Fitting a nanobody to a DUF2312 domain-containing protein

How do we bind a surface that mixes positive charge, negative charge and greasy side chains at close quarters? That is the problem posed by our target, a DUF2312 domain-containing protein from Gammaproteobacteria. Its site spans helices and an adjoining loop, and a binder that covers the nonpolar parts must also compensate the charged groups for the water they lose. All the structures and binding outcomes here are computational estimates, and none has been measured.

The target sequence is: MTENERLAERFEELDARISGLEAQLTESTELSIDQTLPEASAIARDLLRAYAEHGGKDMPDTDDLLETQKAFVKGDPSLNAVRDNVRELVYYRNCIDMDRRDALPKAAERMAVRTARHIYLYLRTRAAQEGRLD

The starting nanobody is: QVQLVESGGGLVQAGGSLRLSCAASGSTFGIDYMGWYRQAPGKQREVVATSFSSGNIDYADSVKGRFTISRDNDKNTVDLQMNNLKPEDTADYYCRALKLDEDYPLYDYWGQGTQVTVSS

The predicted pose of the binder on its target:
Amino acid sequence: MTENERLAERFEELDARISGLEAQLTESTELSIDQTLPEASAIARDLLRAYAEHGGKDMPDTDDLLETQKAFVKGDPSLNAVRDNVRELVYYRNCIDMDRRDALPKAAERMAVRTARHIYLYLRTRAAQEGRLD
Amino acid sequence: QVQLVESGGGLVQAGGSLRLSCAASGSTFGIDYMGWYRQAPGKQREVVATSFSSGNIDYADSVKGRFTISRDNDKNTVDLQMNNLKPEDTADYYCRALKLDEDYPLYDYWGQGTQVTVSS
Repeated sequence: MTENERLAERFEELDARISGLEAQLTESTELSIDQTLPEASAIARDLLRAYAEHGGKDMPDTDDLLETQKAFVKGDPSLNAVRDNVRELVYYRNCIDMDRRDALPKAAERMAVRTARHIYLYLRTRAAQEGRLD
Repeated sequence: QVQLVESGGGLVQAGGSLRLSCAASGSTFGIDYMGWYRQAPGKQREVVATSFSSGNIDYADSVKGRFTISRDNDKNTVDLQMNNLKPEDTADYYCRALKLDEDYPLYDYWGQGTQVTVSS
């Protein structure tokens, strides 16, 4: 399996994880940010890592989304295109960790999943345009 | 280091419209979140609408379809267009901004408020 085929397969796996969350939000009557944010954040981290490592970047051994984002953009300012999406997920995490739930939007659980979807769409499209999926 | 100034409040008849504006000044780079909150007499402060630097927006159910939040990056402003106003929209309206510091913590800023009164 080529490196490009591996990346394409990884994006399909991550798309399926996002689709699973989206389906739960459509089918479930009540999901909360506590249920969606951990997986949405893990998906975002995995997306950034997969894209960067395929591009040859040495990514730090961390599960932290903010640290992953900092390494992700280093050396390529054009990757700041997803910076605000990643910061939105970190914002939700920090609101919860600091007991500042008053600063969460009403539909935070949906917005977290939408944000992961946006990161996926951007990176998938960019990888395709860069010839990294074929 | 961020100062928020609201304007546009006032008295309006039910069914009418108002546009609130919030101007941010000072160290306004990196504001992640801007939103509108309201507090009616004797009630807890509640979120009305939020806007993230990502472009994501959310509304309270009670205002959905009637209120529109918009953000102007050139002017560092966030506006709330309020249409089809009802007496239950009567409240003090507050602008809020939050910045996520690179390391932590979350910086939280509030405006002084602008009063909206909707008469029947």

Numbering runs sequentially along each chain, rather than by an antibody scheme. In the starting model, the nanobody's first binding loop, CDR1, meets target R87 and Y91. CDR2 lies across target E88, P105 and M111, while CDR3 reaches from target K70 to R100 and D102. Each variant is made from the running best and compared with it.

We begin with G30D+D32E, which outperforms the starting design in silico. In CDR1, glycine 30 only grazes target R87, whereas aspartate forms salt bridges with target R83 and R87. The longer glutamate at 32 keeps the bridge to R87 and also rests against target Y91. Matching acids to these arginines plausibly helps, though we cannot divide the credit. Both mutations are carried forward.

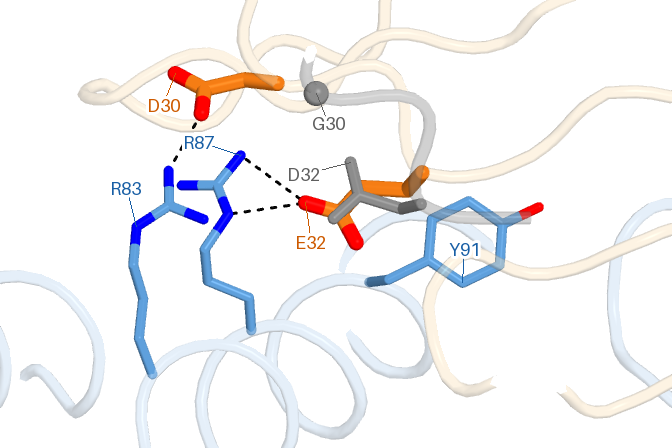
Binder G30D+D32E beside target R83, R87 and Y91, with old side chains gray, new ones orange and target residues blue. These views use one predicted model apiece and draw its polar contacts as dashes; the discussion ignores those that don't recur across predictions.

With L98E+L106Q, predicted affinity decreases sharply. In the running best, binder L98 touches target A103, and binder L106 nestles against target Y91, N94, C95 and M98. The variant cannot be placed reliably, so its contacts are unknown. Presumably, polar groups are costly to bury where these CDR3 leucines sit.

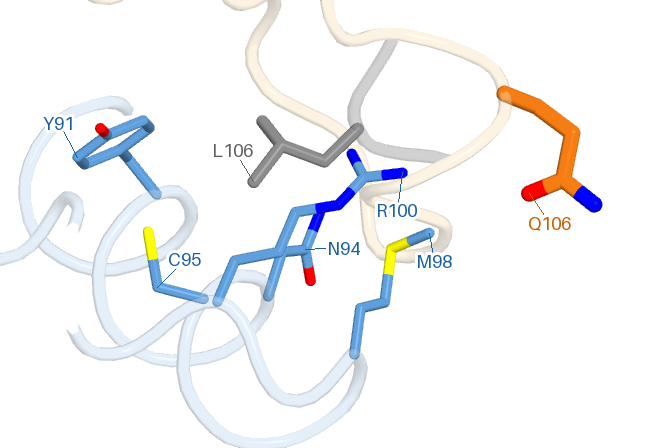
Binder L106Q, overlaid on the earlier design's pose, with target Y91, N94, C95, M98 and R100.

Next, F29Y+F52D is predicted to be strongly deleterious. Binder F29 merely brushes target R83, but F52, in CDR2, lies against target Y91, L104 and P105. No dependable binding arrangement emerges. I suspect the exchange of a broad nonpolar ring for a small acid, although the tyrosine may contribute.

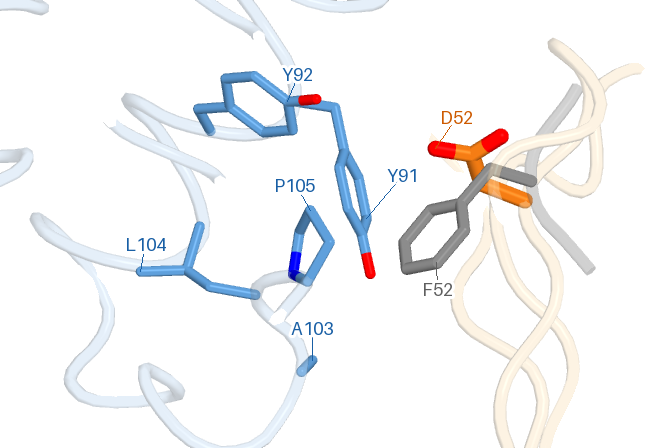
Binder F52D among target Y91, Y92, A103, L104 and P105.

F52R+N56R+L100H is predicted to destabilize the complex severely. Besides removing the same ring, it replaces binder N56, which touches target M111, and binder L100, which leans on target R87 and V90. Where this variant sits is uncertain. Its arginines would bring charge to largely nonpolar partners, which may be part of the trouble.

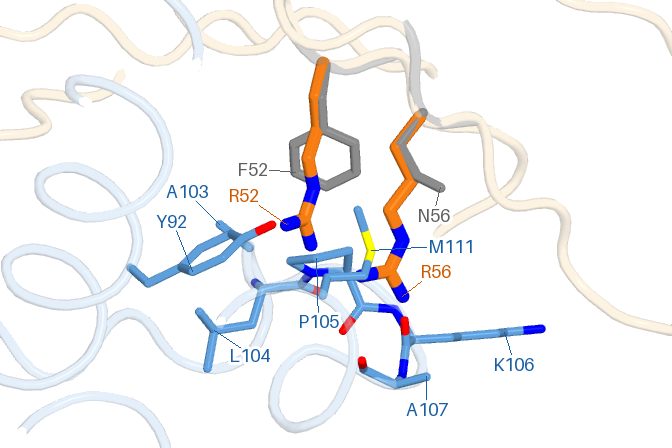
Binder F52R+N56R, overlaid on the earlier design's pose, near target Y92, L104, P105, K106 and M111.

Now take L100I+D101E, which underperforms in silico by a wide margin. Binder L100 has a backbone hydrogen bond to target R87 as well as its side-chain packing, while binder D101 has no lasting partner. Isoleucine branches closer to the backbone and might disturb that fit, but without a trustworthy model of the new complex this remains a guess.

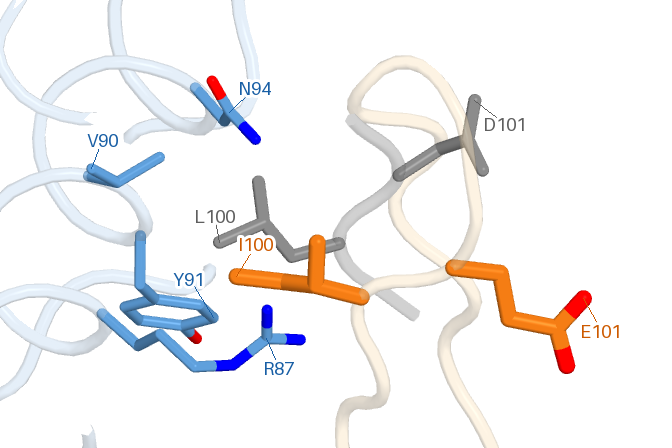
Binder L100I+D101E near target R87, V90, Y91 and N94.

For F52L+L98F, predicted affinity decreases steeply. The original residues cover target Y91 and the stretch from A103 to P105, and the variant finds no convincing placement. Both replacements are hydrophobic, which suggests that size and shape matter too: leucine may leave a gap at 52, or phenylalanine may crowd position 98.

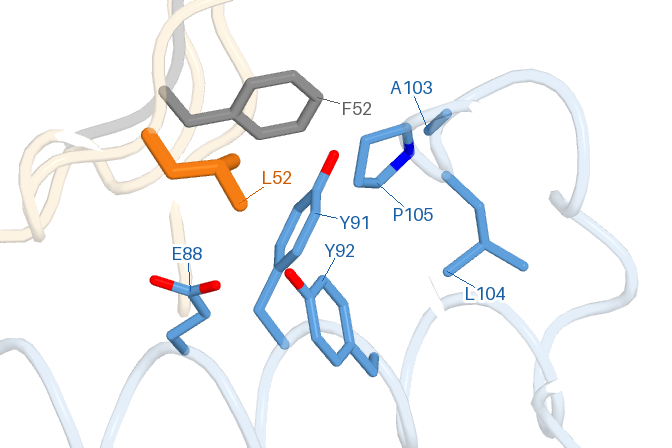
Binder F52L with target E88, Y91, Y92, A103, L104 and P105.

E32Q+L98E is predicted to be highly deleterious. Binder Q32 gives up the salt bridge to target R87, though it still touches that residue and hydrogen-bonds to the backbone of target D84. Binder D30 loses its bridge to target R83. Meanwhile, binder E98 trades contact with target A103 for a hydrogen bond to target Y91 and a salt bridge to target R100. These attractive new bonds apparently fail to repay the lost CDR1 pairing, the cost of dehydrating a glutamate, or both.

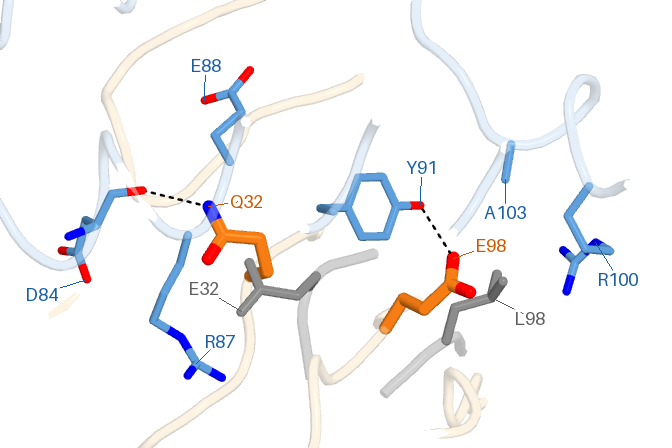
Binder E32Q+L98E with target D84, R87, E88, Y91, R100 and A103.

The combination S54P+L106F greatly underperforms the running best in silico. Binder S54 scarcely reaches target E88, whereas binder L106 is closely engaged with the target helix from Y91 to M98. The new interface is too uncertain to read. Proline could distort CDR2, or phenylalanine could be too bulky for the leucine's place.

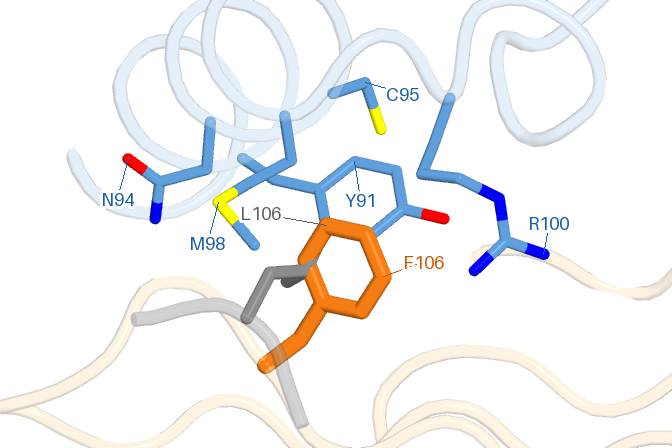
Binder L106F beside target Y91, N94, C95, M98 and R100.

F29I+D108F is predicted to destabilize the complex substantially. Binder F29 and D108 only skim target R83 and R100, respectively, and the variant has no reliable placement, so contacts explain little. Losing an acid near an arginine might matter, as might a change in the loops' internal support.

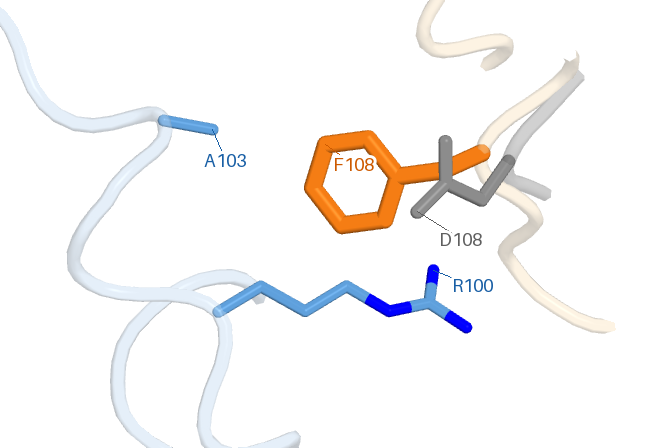
Binder D108F, overlaid on the earlier design's pose, near target R100 and A103.

D58E+Y59N+Y104H is predicted to be roughly neutral. Binder E58 preserves the hydrogen bond to the backbone of target K106 and adds contact with target P105. Binder N59 loses the tyrosine's link to K106, and binder H104 lets go of target R93 and N94, while binder L98 gains target Y91. Either the lost contacts are worth little or the gains offset them. The running best still carries only G30D+D32E.

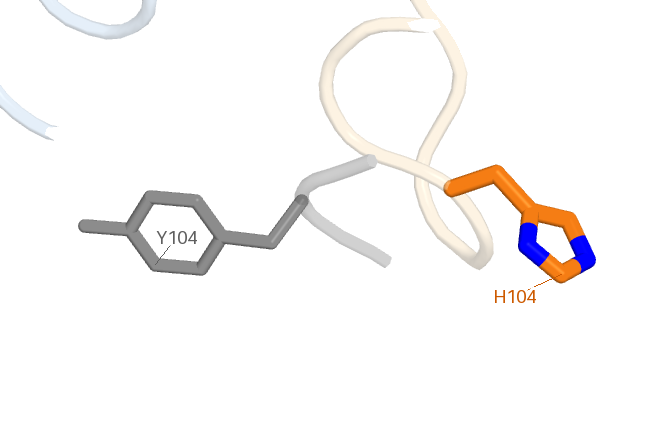
Binder Y104H, with the old binder overlaid on the new pose and no target residue close enough to draw.

With S54N+N56S+D108E, predicted affinity increases. Where serine hardly reaches target E88, binder N54 lies against it and forms a hydrogen bond. The smaller S56 eases away from target M111, and binder E108, like the aspartate before it, only grazes target R100. Elsewhere, binder F52 takes over from L98 against target A103, and binder D61 loses a salt bridge to target K106. The longer reach of N54 is an appealing explanation, but it is not tested alone. All three mutations join the running best.

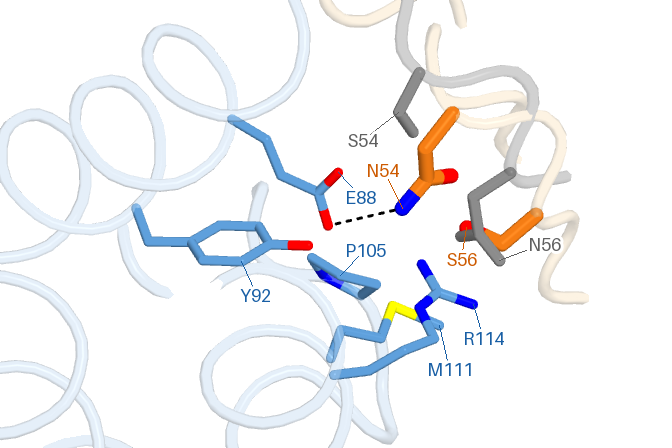
Binder S54N+N56S with target E88, Y92, P105, M111 and R114.

On that background, N54Y+Y59Q underperforms in silico. Binder Y54 still touches target E88, but its hydrogen bond now goes to that residue's backbone. Binder Q59 loses the backbone hydrogen bond that Y59 makes to target K106. A compact amide may suit E88 better than a large ring, or the loss at 59 may be responsible. We keep neither mutation.

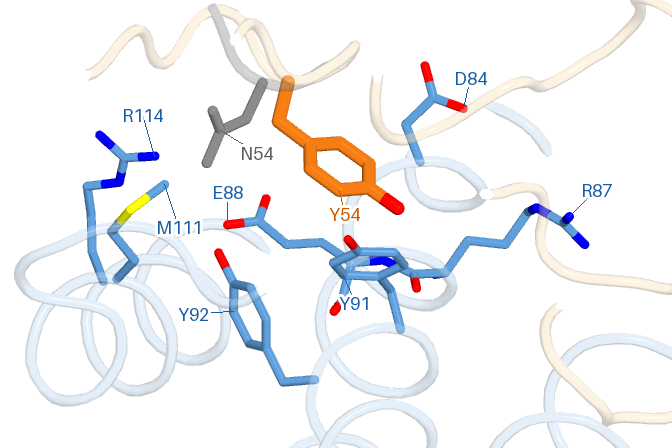
Binder N54Y near target D84, R87, E88, Y91, Y92, M111 and R114.

K99L+P105D is predicted to stabilize the complex. Neither lysine nor leucine at binder 99 holds a target contact, and binder 105 goes from brushing target N94 and M98 to brushing N94 alone, so direct contacts do not explain the gain. Elsewhere, binder F52 picks up target E88 and Y92 and yields target A103 to binder L98, while binder D30 releases target R87. Perhaps an altered CDR3 lets the nanobody settle differently. This becomes the running best.

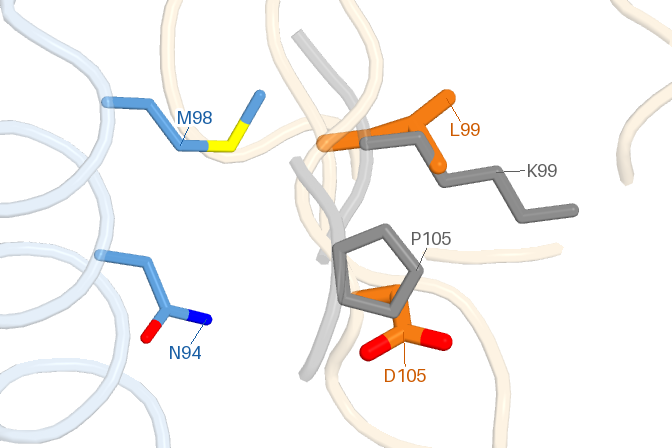
Binder K99L+P105D with target N94 and M98.

Y33Q+F52G+L100T is predicted to be severely deleterious. In the running best, all three original side chains touch target Y91, and together they also cover target V90, Y92, A103 and P105. The variant yields no credible binding geometry, probably because its smaller side chains remove so much nonpolar surface at once.

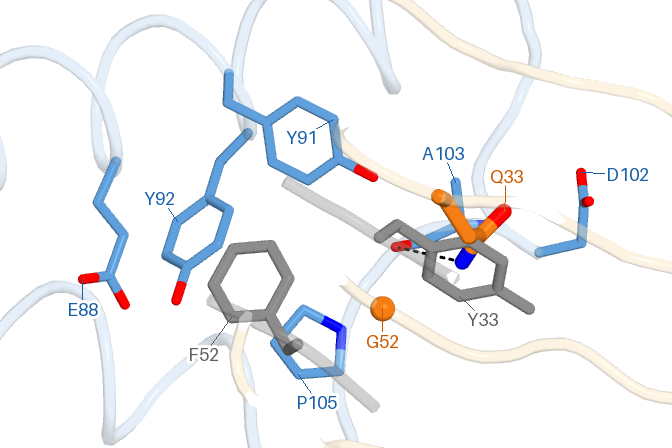
Binder Y33Q+F52G with target E88, Y91, Y92, D102, A103 and P105.

For S56T+L100I+L106I, predicted affinity decreases greatly. Binder T56 still meets target M111, and binder I106 keeps the leucine's partners. Binder I100, however, retains only target Y91, losing target V90 and R87, including the backbone hydrogen bond. Binder F52 also shifts off target E88 and Y92. Both variants containing L100I fare poorly, which points toward a need for leucine's shape, though neither isolates it.

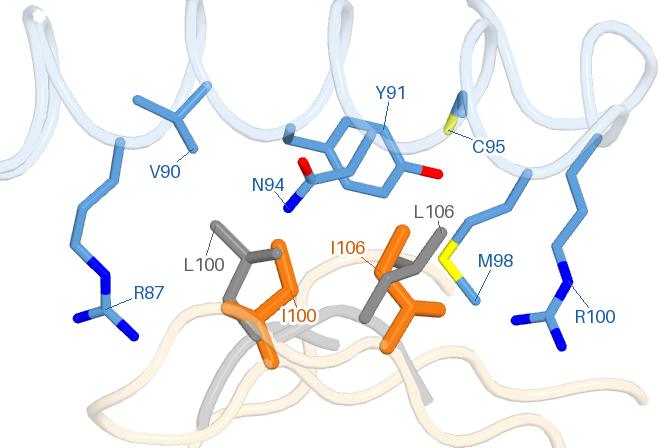
Binder L100I+L106I with target R87, V90, Y91, N94, C95, M98 and R100.

F52L+Y104N underperforms heavily in silico. Leucine at binder 52 keeps target P105 but loses target E88, Y91 and Y92. Binder Y104 by now lies against target L66, R87 and V90, with a backbone hydrogen bond to target N94. Asparagine preserves most of this and hydrogen-bonds to R87. The missing ring at 52 therefore seems the likelier cause, consistent with every other variant that removes it.

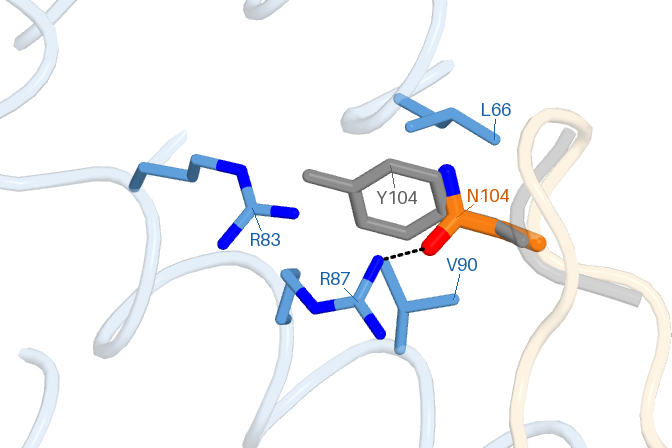
Binder Y104N beside target L66, R83, R87 and V90.

Y33L+N54S is predicted to destabilize the complex. Binder L33 keeps target A103 but no longer reaches target Y91. Serine at binder 54 forfeits the hydrogen bond to target E88, and binder F52 slips away from target E88 and Y92. Either the lost aromatic contact or the shorter polar side chain could account for the decline.

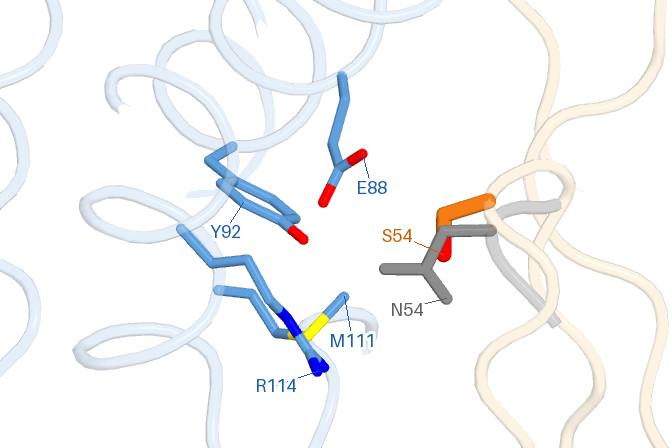
Binder N54S near target E88, Y92, M111 and R114.

The overall best thus carries G30D+D32E+S54N+N56S+K99L+P105D+D108E. It far outperforms the starting nanobody in silico, and its interface is modelled with confidence.

Its sequence is: QVQLVESGGGLVQAGGSLRLSCAASGSTFDIEYMGWYRQAPGKQREVVATSFSNGSIDYADSVKGRFTISRDNDKNTVDLQMNNLKPEDTADYYCRALLLDEDYDLYEYWGQGTQVTVSS

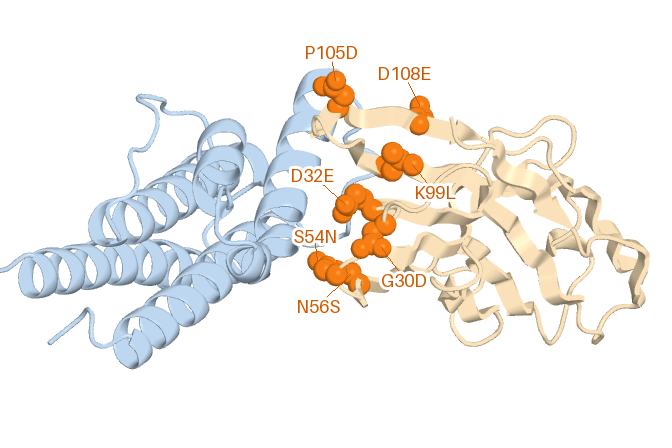
The whole final complex, with the target pale blue, the binder pale orange and side chains that differ from the start as orange spheres.

So what does this target want? The predictions favor a closely fitted nonpolar core around target Y91, built from aromatic rings at binder 33 and 52 and leucines at 98, 100 and 106. Around that core, they favor acids at binder 30, 32 and 108, which in the final model pair with target R83, R87 and R100, respectively. They also favor an amide at binder 54 that reaches target E88, and appear to accept either acid at binder 58 against the backbone of target K106.

Because the mutations come in groups, these preferences are inferences. Within that limit, the predictions argue against putting charged or polar side chains into the core, neutralizing binder 32, or assuming that one hydrophobic residue can stand in for another. Above all, they favor keeping the phenylalanine at binder 52 and the leucine at binder 100.